Side-chain replacements in a nanobody designed against a DUF177 domain-containing protein

The target is a DUF177 domain-containing protein from the Bacteroidota/Chlorobiota group: MLKILVKGIKDGEYDIDISSPVSEIEGFFPEFFGDVRFRGKLRILGKRYTVEGIAECEAHLICDLSLEEYTETISVQISSSFYANNELYFSLKGISEELRETPEHIIHEDDKYIDISEDVRQELAIHLPMKRIAPHYRGKSFEDIYPQFSAERPKNAKNKEIDERWSALKKLKNKN

The starting binder is a nanobody (VHH) of 112 residues: EVQLVESGGGLVQAGGSLRLSCVASGITSGMLDAAWYRQPPGNERDWVATIQQNYTYYADSVKGRFTVSRDNAKNTLYLQMNSLEPEDTATYYCWDGDTDIWGQGTLVTVSS

A model of the two together, with the target as the first chain:
Amino acid sequence: MLKILVKGIKDGEYDIDISSPVSEIEGFFPEFFGDVRFRGKLRILGKRYTVEGIAECEAHLICDLSLEEYTETISVQISSSFYANNELYFSLKGISEELRETPEHIIHEDDKYIDISEDVRQELAIHLPMKRIAPHYRGKSFEDIYPQFSAERPKNAKNKEIDERWSALKKLKNKN
Amino acid sequence: EVQLVESGGGLVQAGGSLRLSCVASGITSGMLDAAWYRQPPGNERDWVATIQQNYTYYADSVKGRFTVSRDNAKNTLYLQMNSLEPEDTATYYCWDGDTDIWGQGTLVTVSS
Repeated sequence: MLKILVKGIKDGEYDIDISSPVSEIEGFFPEFFGDVRFRGKLRILGKRYTVEGIAECEAHLICDLSLEEYTETISVQISSSFYANNELYFSLKGISEELRETPEHIIHEDDKYIDISEDVRQELAIHLPMKRIAPHYRGKSFEDIYPQFSAERPKNAKNKEIDERWSALKKLKNKN
Repeated sequence: EVQLVESGGGLVQAGGSLRLSCVASGITSGMLDAAWYRQPPGNERDWVATIQQNYTYYADSVKGRFTVSRDNAKNTLYLQMNSLEPEDTATYYCWDGDTDIWGQGTLVTVSS
């Protein structure tokens, strides 16, 4: 759990560096593994708490081009706000957080911790790449990676089937 | 059951140093999230320092003079107090965040 201890801490700004195993946070996507780490600042002003910084977690991904497995660090900006108010806390109790239309987390005034785990989990989830290209292949075309399939290359009987597939792909690429 | 016992308090001259200890019993995971508070004579209990994972936070009045640390193998929280001032005179309490248990306190008196 990515919890920040706030009990009795006075108004001010504090540097925060916390981590949690992803296994302790419910609903993390299976690509994420190891620890999630948050580094940033906690600002306390009266009953308001703001947390701003960077969350990072490693992810196991599969390259769309080569089908090789690779690891990438996913880094996201976190901005979370909390308001400690007992009346609001109890009036919202039993209402799904998805149905609440408040811009900030409402917490109990006696809470020892503020918890950024769900904000971090959601932000990491939406920042998983949709196009997954291993670092070695980034910025390269299909022809750069697989030059043996180029139509300009010498051909022999062993490569005829490969050349036919490559020629079809090259025609599609050249139309663009 | 969980118990916290502070020690290391006493009488010290201004400019001196003391090291407080807080030993936890009945905690199997150690004191991962813990804090020191103090209650000056006739005043409210006031926050001094917090340790959470590998990070420490200090009240402005003690920053640079006090250092919180812990030894998880011994279930012990420490407060190193340097450059003590008469205003530091208080009963010092340790607090464990997981159990929400307080120690009984140790008195520190700083004479001028």

The site comprises the target's strand residues Lys3 to Leu5, Tyr14 to Ser19 and Tyr113, with loop residues Lys7 to Lys10 and Lys112. The nanobody meets it through all three CDRs and part of the framework. Numbering is sequential along each chain and follows no antibody scheme.

All structures and binding outcomes here are computed rather than measured. At each step a script makes a replacement in the baseline, the best design so far.

1. D98S, in CDR3, is flagged for a predicted loss of affinity. The binder's Asp98 only grazes target Lys112 and Tyr113, and serine makes no lasting contact. Direct contacts therefore explain little, although a negative charge near the lysine may be useful.

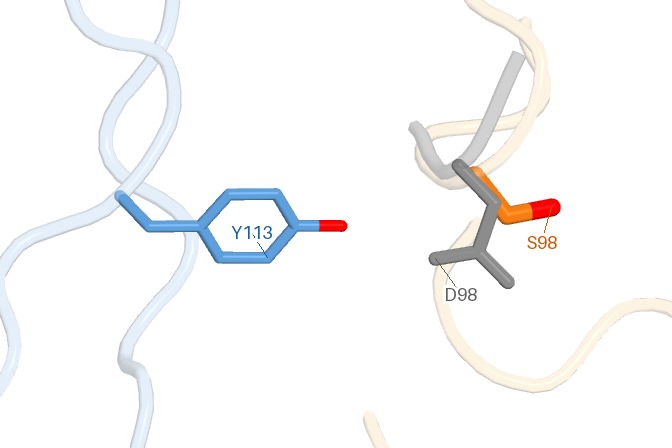
D98S beside target Tyr113, with the old side chain in gray, the new one in orange and the target residue in blue. Each close-up shows one of several predicted models, with close polar atoms joined by dashes; the text follows the consensus of the predictions, so the two can differ.

2. In this binder, Q53R is predicted to reduce binding sharply. Gln53 of CDR2 rests against target Ile18 and hydrogen-bonds to the backbone of Ser19. The arginine variant cannot be placed reliably on the target, so it is only an inference that a longer, charged side chain suits this strand poorly.

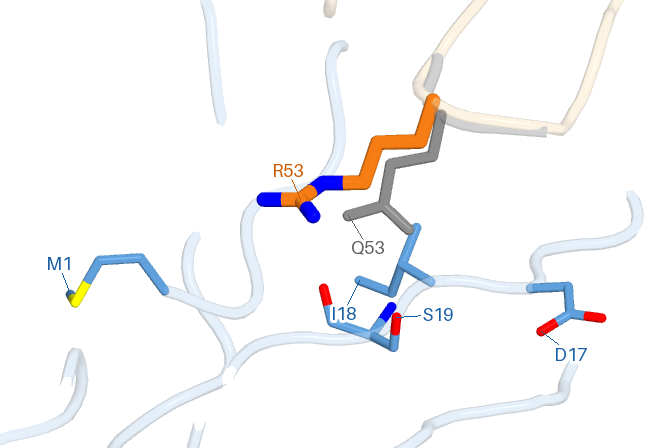
Q53R, with the variant laid onto the earlier design's pose, near target Met1, Asp17, Ile18 and Ser19.

3. With D33Q, modelled affinity is greatly diminished versus the baseline. Asp33 of CDR1 lies against target Tyr113 and hydrogen-bonds to it, whereas the variant has no dependable binding geometry. Glutamine can also form hydrogen bonds, which suggests that the length or charge of aspartate matters.

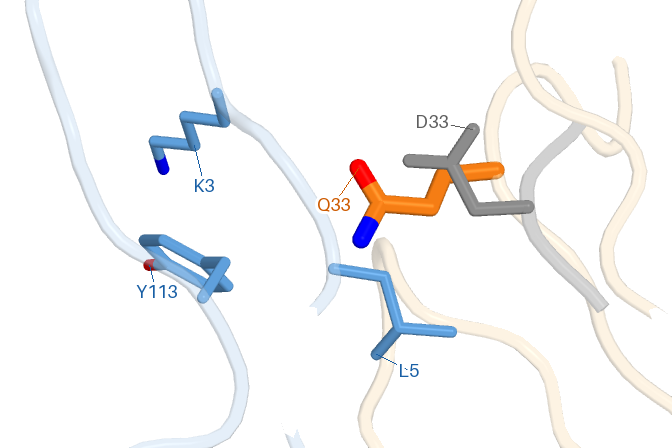
D33Q with target Lys3, Leu5 and Tyr113.

4. G97A is a predicted improvement on this target and is carried forward. This CDR3 position keeps its backbone hydrogen bond to target Lys112, and the added methyl group reaches target Leu5. The nonpolar contact, perhaps helped by a stiffer loop, appears to outweigh the loss of packing between the binder's Asp100 and target Lys112.

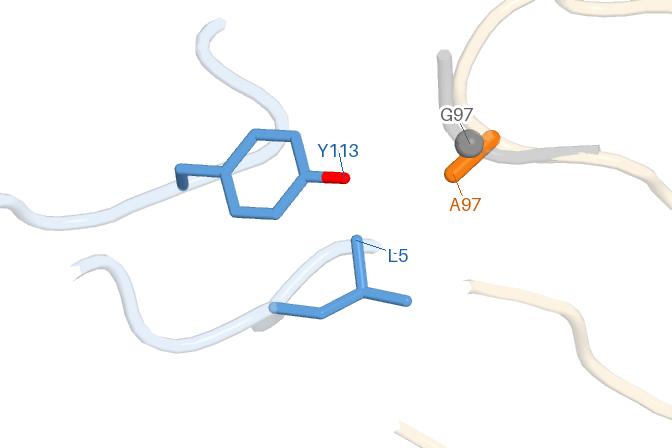
G97A with target Leu5 and Tyr113.

5. D33T is flagged for a large loss of computed affinity. The baseline's hydrogen bond and packing with target Tyr113 give way to a complex too uncertain to interpret. Threonine is short and polar, but its branched, neutral side chain probably cannot stand in for a carboxylate.

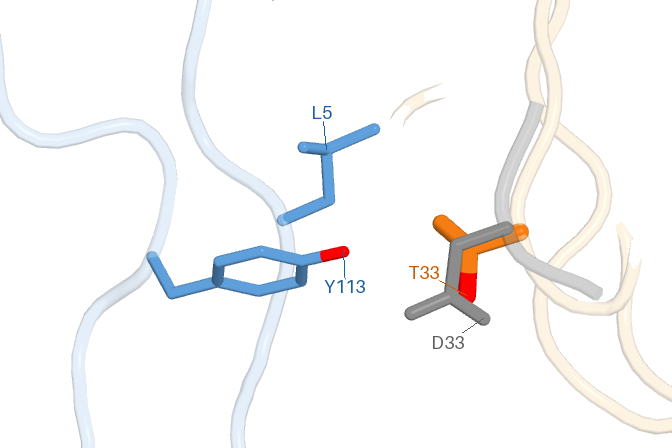
D33T with target Leu5 and Tyr113.

6. In this binder, Y57L is expected to boost binding, and it joins G97A in the baseline. Tyr57 of CDR2 leans on target Ile16, while leucine settles against target Tyr14 instead. The smaller aliphatic side chain may fit this hydrophobic patch more comfortably.

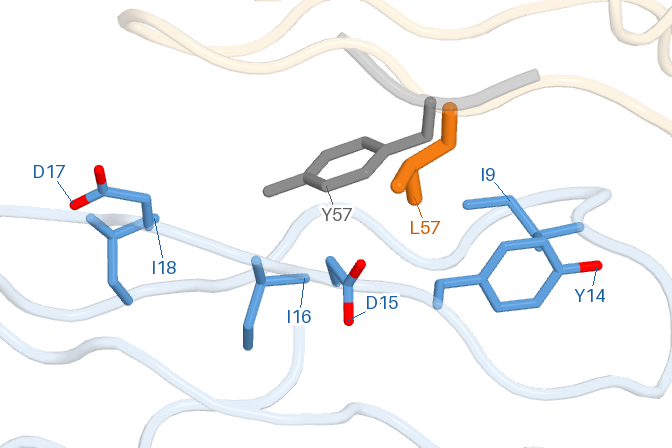
Y57L with target Ile9 and Tyr14 to Ile18.

7. With Y58D, predicted affinity stays about level with the baseline, and the replacement is not kept. Both tyrosine and aspartate at this CDR2 position merely brush target Tyr14, consistent with a place at the rim of the interface.

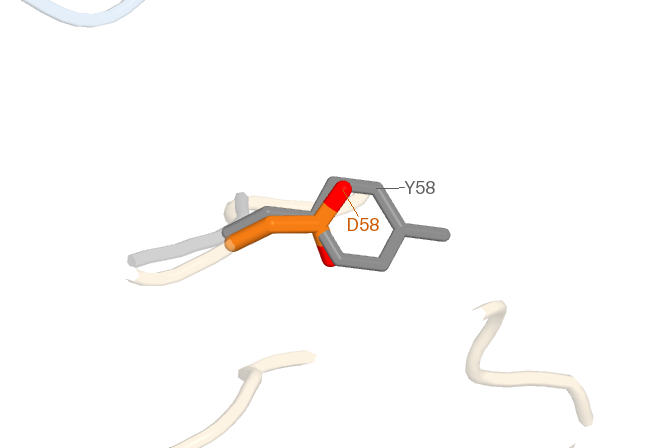
Y58D, with no target residue close enough to be drawn.

8. D33L is a predicted impairment on this target. Leucine cannot make the binder aspartate's hydrogen bond to target Tyr113, and it finds no stable packing in exchange. Since the two side chains are similar in shape, the carboxylate itself seems important.

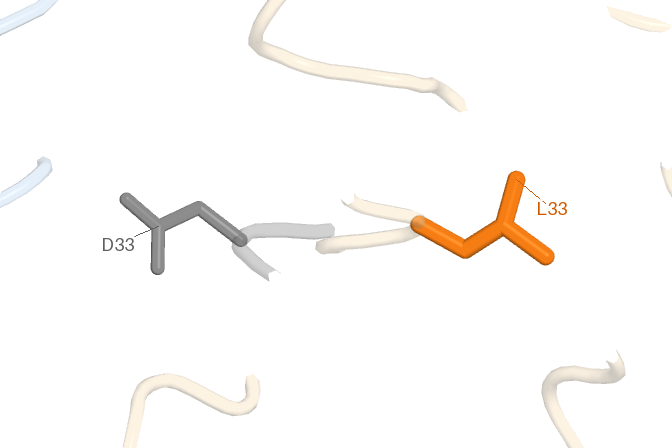
D33L, with the old binder laid onto the new pose and no target residue close enough to be drawn.

9. A97W is flagged for a large drop in modelled affinity. Tryptophan still touches target Leu5 and extends to Lys3 and Tyr113, but the backbone hydrogen bond to target Lys112 disappears. The binder's Asp33 also loses its hold on target Tyr113, and framework Tyr37 no longer packs against target Gly8. The bulky ring apparently gains its contacts by displacing more valuable ones.

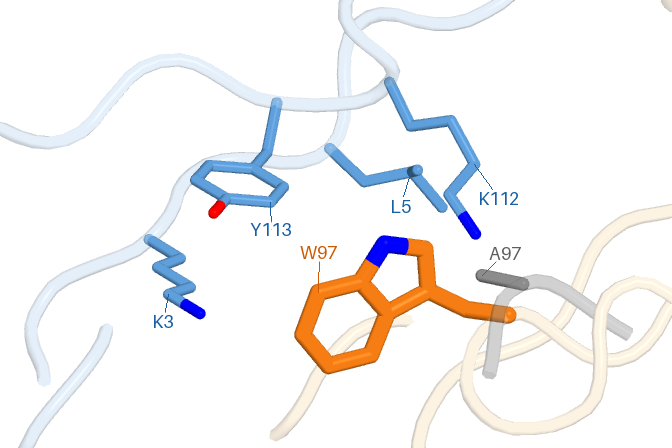
A97W with target Lys3, Leu5, Lys112 and Tyr113.

10. In this binder, L57F reduces predicted binding. Leucine contacts target Tyr14, while phenylalanine spreads across Ile9, Tyr14 and Ile16, so the contacts alone do not explain the decline. Both aromatic residues examined here fare worse than leucine, possibly because a rigid ring is harder to accommodate.

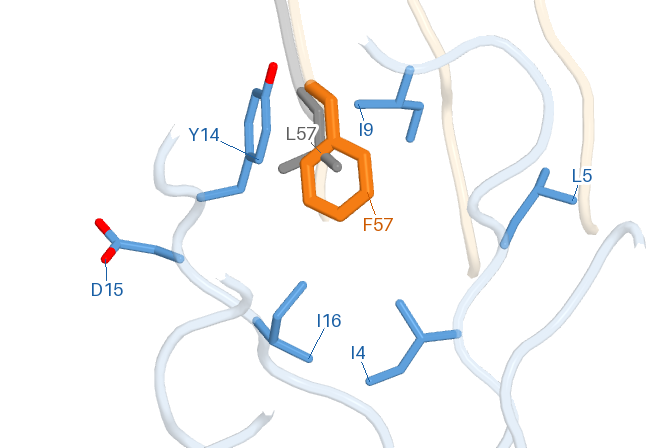
L57F with target Ile4, Leu5, Ile9 and Tyr14 to Ile16.

11. With Y58R, the baseline's computed affinity is roughly retained, and the binder keeps Tyr58. Arginine, like tyrosine, makes only glancing contact with target Tyr14. Tolerance of either charge suggests that this side chain contributes little to the interface.

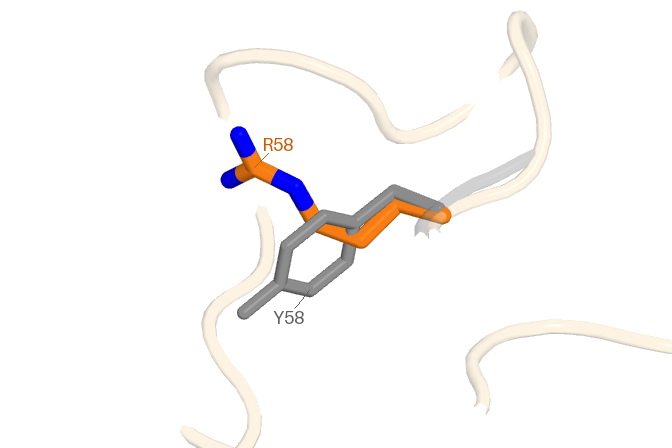
Y58R, with no target residue near enough to be shown.

12. W95P is modelled as an impairment on this target. Trp95 of CDR3 lies across target Leu5, Lys7 and Lys112, whereas proline holds no persistent contact, and the binder's Tyr37 loses its packing with target Gly8. The broad indole probably covers the leucine and the aliphatic parts of the lysines. Proline cannot do so and may also distort the backbone.

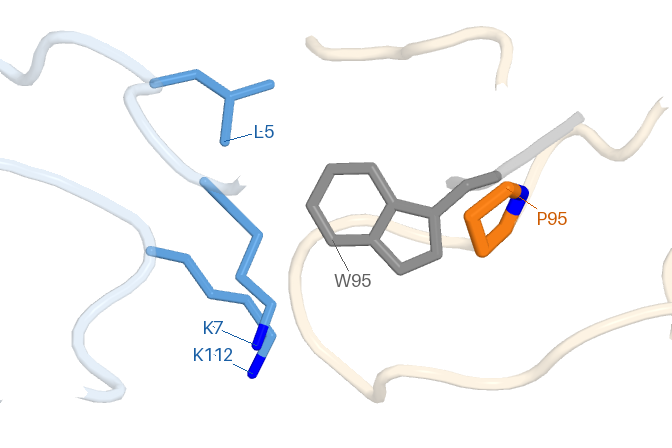
W95P with target Leu5, Lys7 and Lys112.

13. Q53L is flagged for a predicted loss of affinity. Leucine gives up the packing against target Ile18 and the hydrogen bond to the backbone of Ser19, a residue it now only skims. Packing between binder Tyr37 and target Gly8 is lost too. An available backbone group plausibly needs a polar partner, which leucine cannot supply.

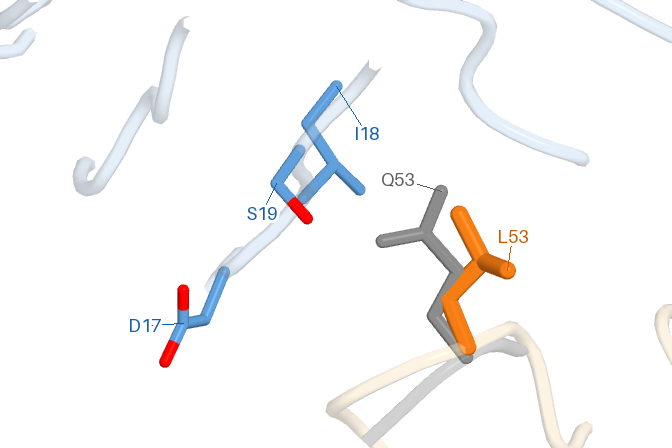
Q53L with target Asp17, Ile18 and Ser19.

14. In this binder, W95L is expected to weaken binding. Leucine retains contact with target Lys7 but not Leu5 or Lys112, and binder Tyr37 again loses its packing with target Gly8. The binder gains a hydrogen bond from Asp98 to target Tyr113 and a salt bridge from Asp100 to target Lys112, but these seem not to compensate for the missing indole.

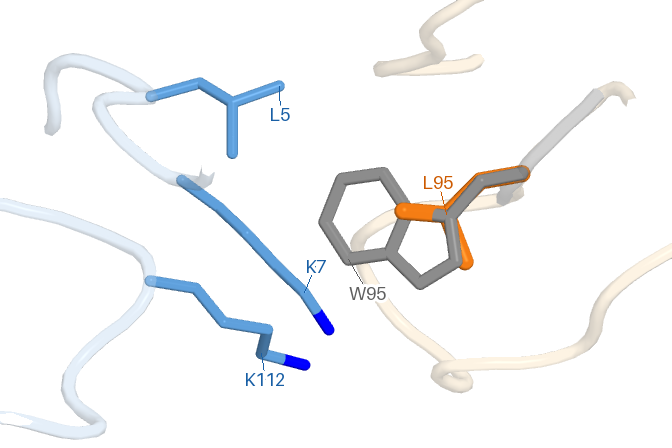
W95L with target Leu5, Lys7 and Lys112.

15. With Q53W, modelled affinity falls far below the baseline. Tryptophan makes no sustained contact where glutamine engages target Ile18 and Ser19. Together with the arginine and leucine results, this suggests that the position needs glutamine's combination of moderate size and a hydrogen-bonding amide.

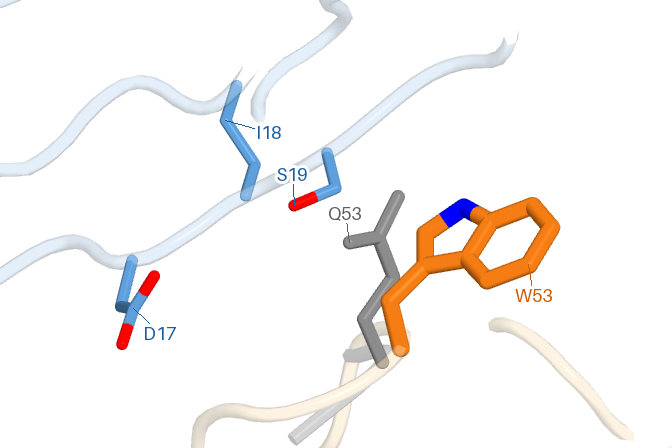
Q53W with target Asp17, Ile18 and Ser19.

The best design overall is G97A+Y57L, which has a confidently modelled interface and is predicted to bind far better than the starting nanobody: EVQLVESGGGLVQAGGSLRLSCVASGITSGMLDAAWYRQPPGNERDWVATIQQNYTLYADSVKGRFTVSRDNAKNTLYLQMNSLEPEDTATYYCWDADTDIWGQGTLVTVSS

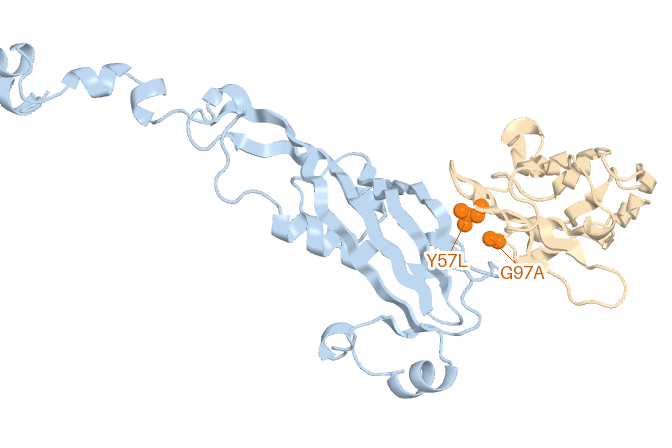
The whole final complex, with the target in pale blue, the binder in pale orange and the side chains that differ from the start as orange spheres.

For this target, the predictions favor a binder that combines closely fitted nonpolar packing with specific hydrogen bonds. In CDR3, they favor a broad tryptophan at 95 over target Leu5, Lys7 and Lys112, and a small alanine at 97 that reaches Leu5 while preserving the backbone bond to Lys112. Binder position 57 does best with leucine against target Tyr14. The preferred polar residues are aspartate at 33, for target Tyr113, and glutamine at 53, for the target backbone at Ser19. Position 58 tolerates either charge without predicted gain.

The binder's Tyr37, Asp46, Trp47, Thr50, Gln52 and Tyr55 complete the modelled interface, with Asp46 pairing with target Lys10 and Gln52 bonding to the target backbone at Lys3 and Leu5, but their preferences remain untested. The predictions disfavor great bulk at 97, aromatic rings at 57, smaller side chains at 95, and the tested departures from Asp33, Gln53 and Asp98. They do not reliably reward extra contacts, particularly when existing ones are lost in exchange.